The target is a bacterial STAS domain-containing protein.

Target sequence: MVSITCEEHDGVIVMSVDGEFFLDSIDYAEEMWKKQVAKRPKVIGINCKNIKFVDSSAIGILVKFLHSAMRAHIEMIIYDLSGTILNVFKTAKLGNFFNIMNGKQFEKIYLQQGRRGPHKK

Starting minibinder sequence: SVKMDPRVMRLMIRSLERVKPKVSGEKKKEVEELIEIVKKVAADNFTAEDMMKLLLGFHELVEEFPEMRDAWHKFLKALQKWALRKIAAANQ

The predicted pose of the binder on its target:
Amino acid sequence: MVSITCEEHDGVIVMSVDGEFFLDSIDYAEEMWKKQVAKRPKVIGINCKNIKFVDSSAIGILVKFLHSAMRAHIEMIIYDLSGTILNVFKTAKLGNFFNIMNGKQFEKIYLQQGRRGPHKK
Amino acid sequence: SVKMDPRVMRLMIRSLERVKPKVSGEKKKEVEELIEIVKKVAADNFTAEDMMKLLLGFHELVEEFPEMRDAWHKFLKALQKWALRKIAAANQ
């Protein structure tokens, strides 16, 4: 079972993914993503820290989200990605196209800034 | 050698060929380019830019032509399996 929770931080949305991500998780993930894009944030961070298992469908949904973010002029960050999906990205030479970092780096860059922007949606 | 499942690569090419007459102009050139990229991927001779263009371009076509969804899912599975085998081979 997968759970996705979303939190807003002044123009930055964090989508935290918890549990097991399979092909039947796609529609749920897409619905959640579309809701966040509709808020027109500057940044969407995908928190992968608590993912227990993923199959290859996760590769497809991340590509779809990247495409969607590019079209919407949203900066998409993936953080604390590990395991199989990270290995695919490294082996397939995708590391420079997906902005991947650790959670401490994400927090410093996007969440701990002293300025609160006017965007909360 | 460690290469992606050639049956999946052929399926992707056939899927792109079926769509090619359904599009025109610049989109048709993009489809032709994707076919050539799949051949590079099948030969394990592709750049990062090739792979990204394939992923984004094929995904975009699936949105317009849902009949391509099966090939897309099979490609993603083949890509994952290939990456794992590539890593295992590198550890020898």

All structures and mutational effects described here come from computational prediction, and none is measured.

The first step is Ala83Tyr, in helix 4 of the binder, where the alanine rests against target Val88 and Thr91. Predicted affinity falls sharply, and the starting sequence remains the working design. The tyrosine keeps both contacts, reaches target Thr84 and hydrogen-bonds to Asn87, but binder His59 loses its contacts with target Val63 and His67. A large ring at this close-fitting site probably disturbs the seating of the other binding helix.

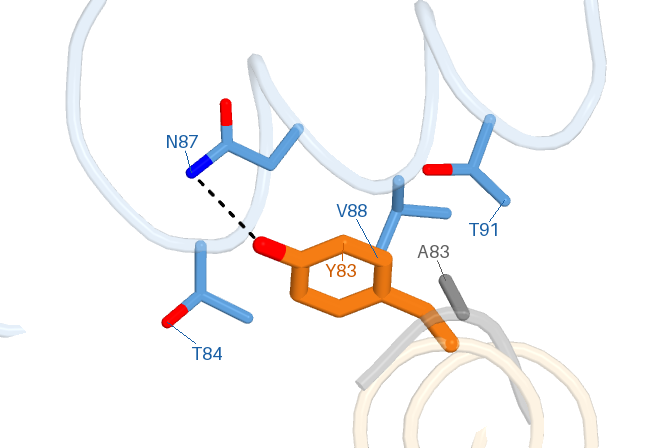
Ala83Tyr beside target Thr84, Asn87, Val88 and Thr91, with the old side chain gray, the new one orange and target residues blue. Each close-up shows one of several predicted models, with close polar atoms joined by dashes; the discussion ignores those that don't recur across predictions.

Leu76Met changes a helix 4 residue that lies on target Ile59 and Gly60. The mutation is predicted to be deleterious and is dropped. Methionine adds target Ser56, while helix 3 of the binder loses contacts with target Val63, Phe97 and Phe98. The compact, branched leucine may fit the flat surface at the glycine better than a longer chain does.

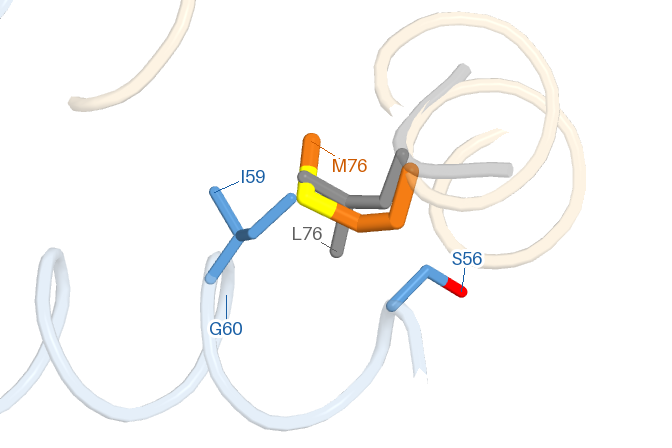
Leu76Met with target Ser56, Ile59 and Gly60.

In helix 3, Glu60His replaces a glutamate that leans on target His67. Predicted binding is weaker, so Glu60 stays. The histidine finds no stable partner, and binder Met52 loses target Leu66 and Phe98. A flexible acidic chain probably suits the neighborhood of target His67 and Arg71 better than a short ring.

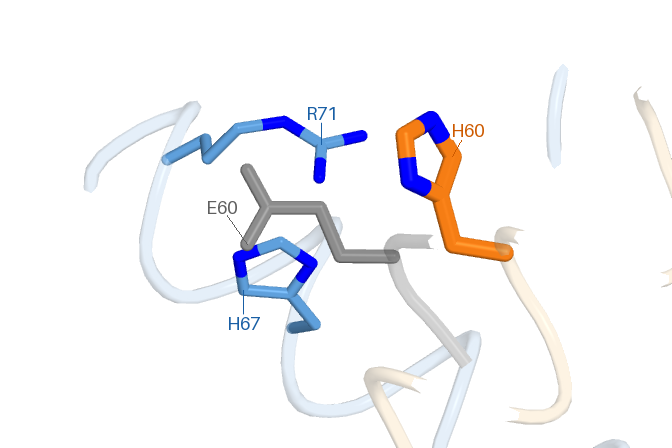
Glu60His with target His67 and Arg71.

Gln80Leu alters a helix 4 glutamine that hydrogen-bonds to the backbone of target Ser56 and touches Ser56, Thr84 and Val88. Predicted affinity rises, and Leu80 enters the working design. The leucine gives up the hydrogen bond and sits against target Asp55, Ser56 and Val88, while binder Leu55 gains target Phe97 and binder Leu79 gains Ala92. Covering the nonpolar Val88 with a hydrocarbon chain appears to be worth more than the polar bond.

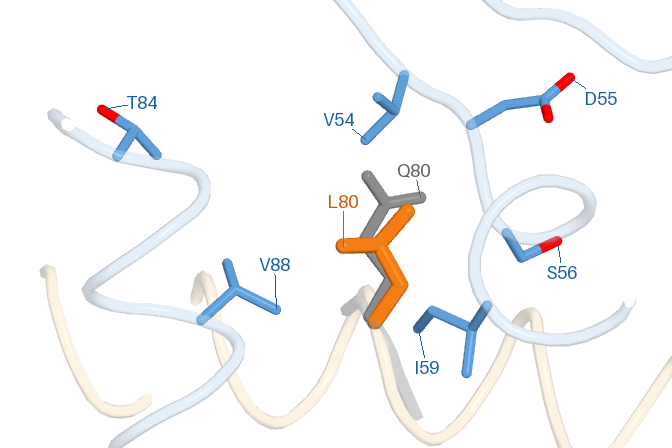
Gln80Leu with target Val54, Asp55, Ser56, Ile59, Thr84 and Val88.

The next step, Leu76Tyr, returns to the leucine lying over target Ile59 and Gly60. It is predicted to be strongly deleterious and is not kept. The binder shifts on the target, and Tyr76 leaves Ile59 to contact Ser56, Ser57 and Gly60, with a backbone hydrogen bond to Ser56. The salt bridge from binder Glu63 to target Arg71 also breaks. Together with the methionine result, this suggests that the site has little room for anything longer than leucine.

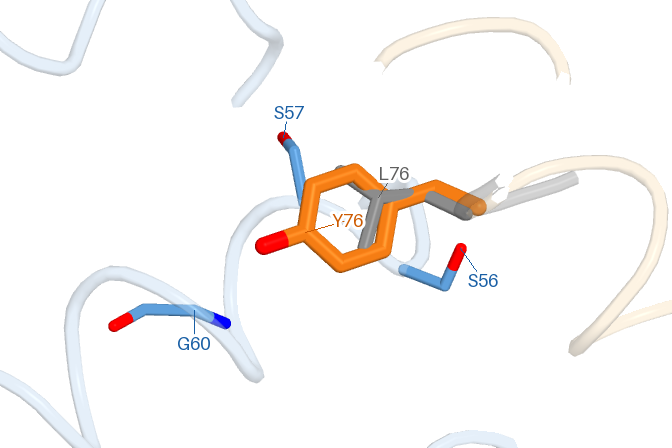
Leu76Tyr with target Ser56, Ser57 and Gly60, the old binder superimposed on the new pose.

Leu79Val shortens a helix 4 side chain that meets target Ala92. Predicted affinity falls, and the working design keeps Leu79. Valine only grazes target Ile59 and Ala92, so it is probably too short to fill this nonpolar space. Its branching next to the backbone is also less favorable in a helix.

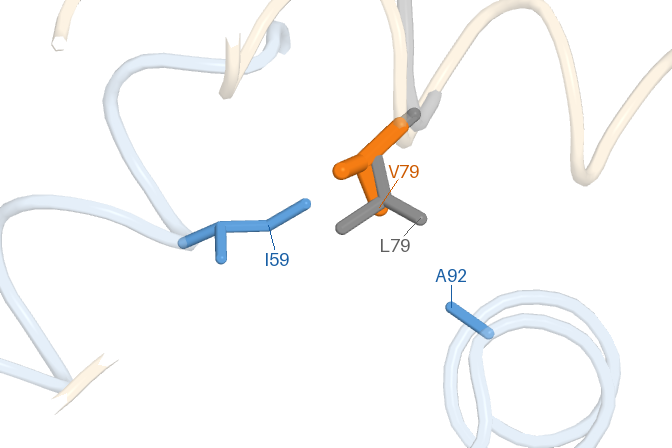
Leu79Val with target Ile59 and Ala92.

Leu56Glu puts an acid in helix 3, where the leucine contacts target His67 and Phe97. Predicted binding is much weaker, and the mutation is discarded. The glutamate merely brushes target Val63. Binder Leu55 also loses target Phe97, and the salt bridge to target Arg71 disappears. The likely cost is the loss of hydrophobic packing, compounded by a charge that has no partner in a largely nonpolar patch.

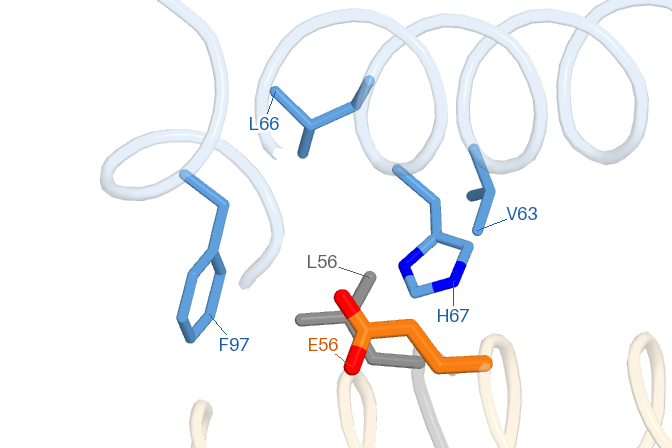
Leu56Glu with target Val63, Leu66, His67 and Phe97.

Glu63Gln neutralizes the helix 3 glutamate that forms the salt bridge with target Arg71. The change is predicted to be deleterious, so Glu63 is retained. Glutamine makes only marginal contact with target Lys64, and the rest of the interface is unchanged. The lost ion pair may contribute in this design, although one substitution cannot show that the position requires a charge.

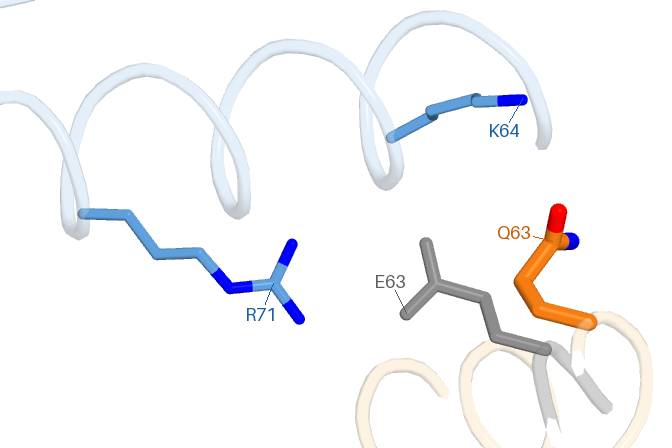
Glu63Gln with target Lys64 and Arg71.

His59Tyr exchanges a helix 3 histidine that sits against target Val63, Lys64 and His67 and hydrogen-bonds to the last of these. Predicted binding is stronger, and Tyr59 joins Leu80 in the working design. The tyrosine touches the same residues without that hydrogen bond, while binder Glu60 now forms one to target His67. The larger aromatic ring probably covers this face of the target helix more fully, including the hydrocarbon part of Lys64.

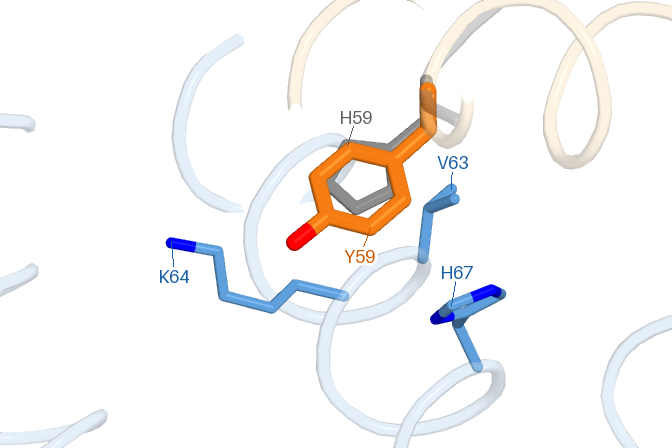
His59Tyr with target Val63, Lys64 and His67.

Near the end of helix 4, Ile87Pro replaces a residue in contact with target Asn87 and Val88. Predicted affinity drops, and the isoleucine stays. Proline has no lasting contact with the target. It also lacks the backbone amide hydrogen that a helix uses, so it may loosen this turn as well as remove a nonpolar contact.

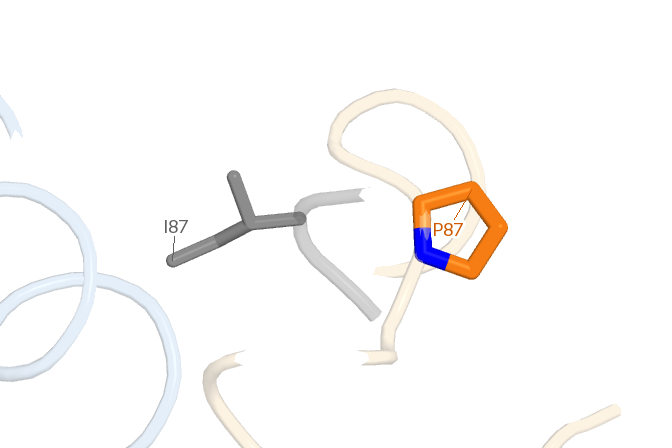
Ile87Pro, with the old binder superimposed on the new pose and no target residue near enough to be drawn.

Leu55Met changes a helix 3 residue that touches target Val63 and Phe97. The mutation is predicted to be neutral and is not carried forward. Methionine keeps Phe97 and trades Val63 for Leu94, so one hydrophobic contact seems to substitute for another. The hydrogen bond from binder Glu60 to target His67 disappears, which suggests that it contributes little.

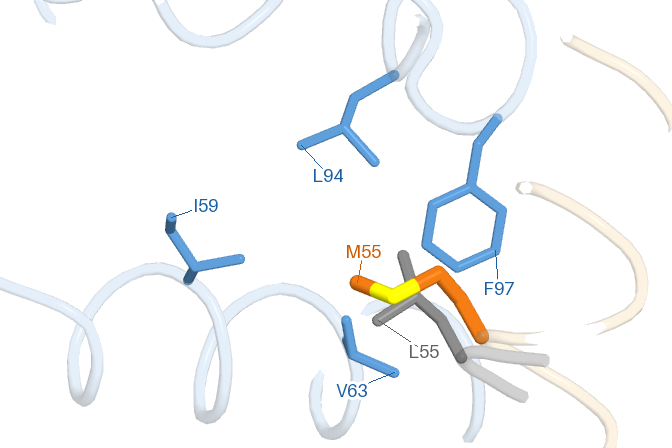
Leu55Met with target Ile59, Val63, Leu94 and Phe97.

With Glu63Leu, a nonpolar residue takes the place of the salt-bridge partner of target Arg71. Predicted affinity is essentially unchanged, and the working design keeps the glutamate. Leucine lies just within reach of target His67, and binder Leu80 gains target Ile59. The salt bridge therefore appears dispensable here. The contacts do not clearly explain why leucine is tolerated when glutamine was not, and the comparison is imperfect because Tyr59 is now present.

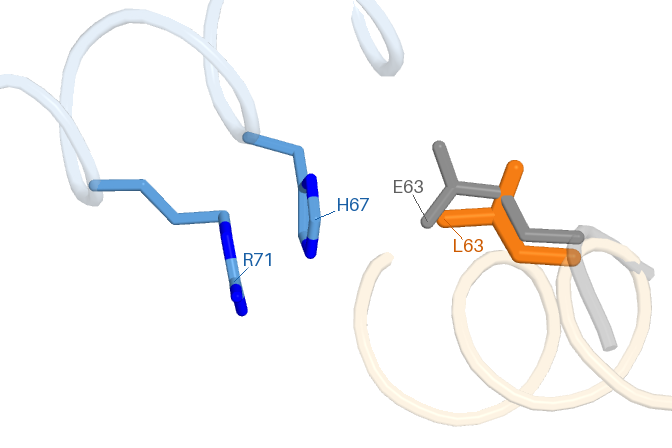
Glu63Leu with target His67 and Arg71.

Met52Arg introduces a positive charge in helix 3, at a methionine that rests on target Phe97. It is predicted to be beneficial, and Arg52 is added to the working design. Arginine keeps Phe97 and extends to target Asn96. Binder Ala48 also gains Asn96 and binder Met51 gains Leu94, while some contacts with target Val63 and His67 are lost. Arginine plausibly suits this boundary because its hydrocarbon stem can cover the aromatic ring while its charged tip lies near a polar residue and solvent.

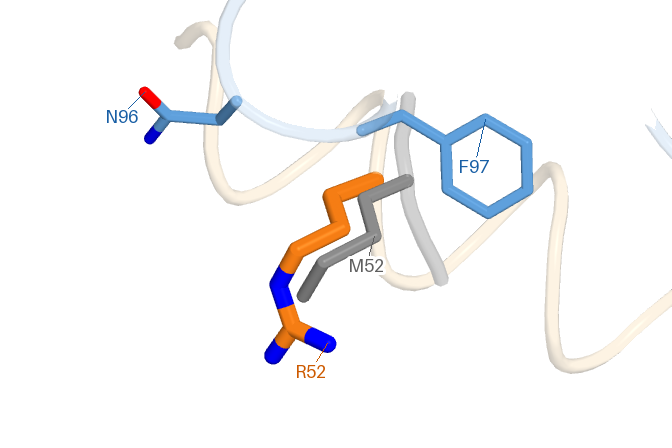
Met52Arg with target Asn96 and Phe97.

The following step, Tyr59Lys, replaces the ring that spans target Val63, Lys64 and His67. Predicted affinity falls steeply, so Tyr59 remains. Lysine still reaches Val63 and Lys64, but neither it nor binder Glu60 contacts His67. It offers no flat surface and brings a positive charge close to target Lys64. The results for histidine, tyrosine and lysine together point to a preference for an aromatic ring.

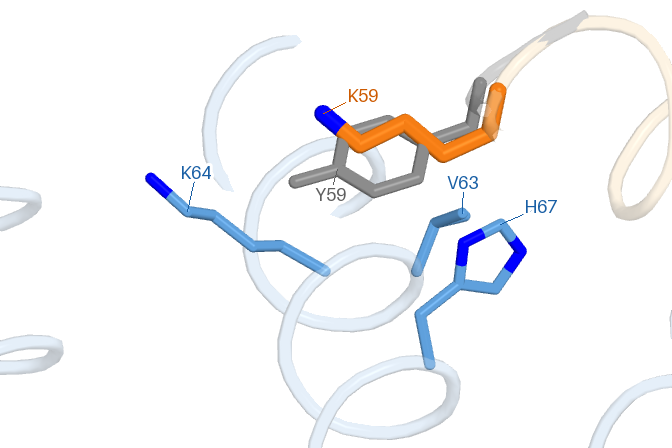
Tyr59Lys with target Val63, Lys64 and His67.

Phe46Met falls in the loop before helix 3, where the phenylalanine touches target Lys93 and makes a backbone hydrogen bond to it. The predicted effect is neutral, and Phe46 is kept. Methionine holds the Lys93 contact without the hydrogen bond. The binder loses contacts with target Leu94 and Asn96 and gains others with Ala92 and Lys93, changes that may offset one another along this target loop.

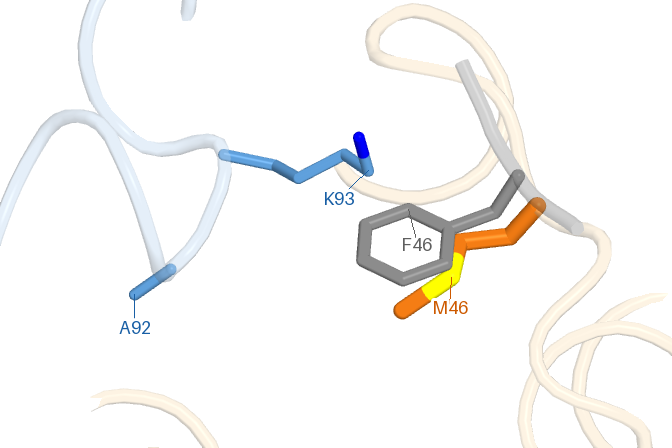
Phe46Met with target Ala92 and Lys93.

Ala83Tyr is now applied to the design carrying Arg52, Tyr59 and Leu80, in which the alanine still faces target Val88 and Thr91. Predicted binding is again far weaker, and Ala83 stays. The tyrosine makes the same contacts as before, including the hydrogen bond to target Asn87, while helix 3 loses contacts with target Asn96 and between binder Glu60 and target His67. Seeing this in both backgrounds supports the inference that bulk here disturbs the wider fit.

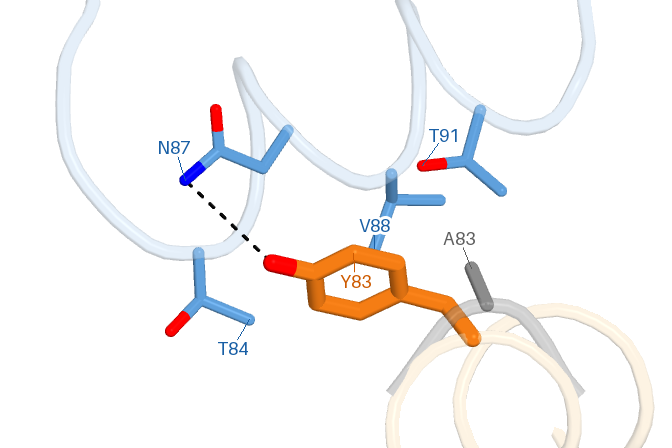
Ala83Tyr in the updated design, with target Thr84, Asn87, Val88 and Thr91.

Trp82Tyr reduces the size of a helix 4 aromatic residue that lies against target Thr91. Predicted affinity holds level, and the tryptophan is retained. Tyrosine scarcely reaches Thr91, binder Leu80 and Leu84 lose target Val88, and binder Ala83 gains target Ala92. The tryptophan's contact is probably peripheral, though the contacts do not explain why the losses at Val88 cost so little.

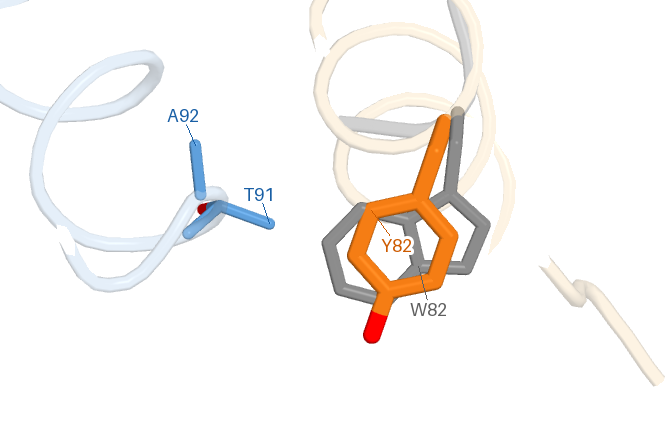
Trp82Tyr with target Thr91 and Ala92.

The best design overall carries Met52Arg, His59Tyr and Gln80Leu. Its predicted binding is much stronger than that of the starting design, and its interface is modelled with confidence.

Final sequence: SVKMDPRVMRLMIRSLERVKPKVSGEKKKEVEELIEIVKKVAADNFTAEDMRKLLLGFYELVEEFPEMRDAWHKFLKALLKWALRKIAAANQ

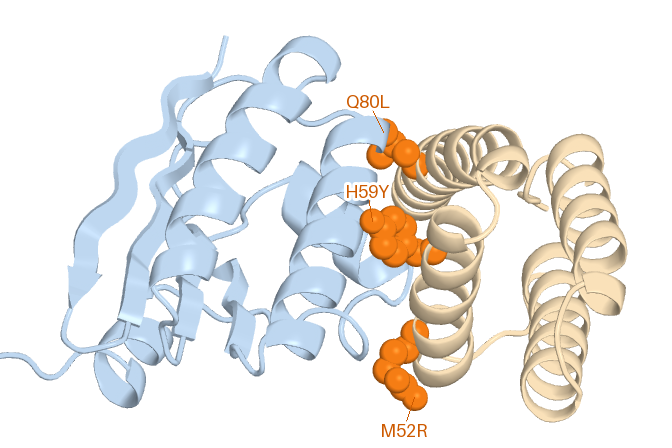
The final complex, with the target pale blue, the binder pale orange and the side chains that differ from the start shown as orange spheres.

The predictions favor a binder that lays two helices across a mostly nonpolar surface of this target. On helix 3, they favor an aromatic ring at position 59, with tyrosine the best of those tried, against target Val63, Lys64 and His67. Hydrophobic residues at binder positions 55 and 56 cover target Phe97, with leucine or methionine serving at 55. Arginine at binder position 52 spans target Phe97 and Asn96, and glutamate is preferred to histidine at position 60, next to target His67.

On helix 4, the predictions favor leucine at position 80, against target Ser56, Ile59 and Val88, and leucine over the alternatives tried at positions 76 and 79. A small residue suits binder position 83, facing target Val88 and Thr91, and isoleucine at 87 extends the cover of that patch. Binder positions 46 and 82 accept conservative changes, and position 63 accepts leucine, although glutamine is disfavored there.

The largest predicted losses come from tyrosine at binder position 76 or 83, glutamate at 56 and lysine at 59. Shortening Leu79 or placing proline at 87 is also best avoided. Across these steps, side chains of matching size and polarity are a better guide to predicted affinity than added hydrogen bonds.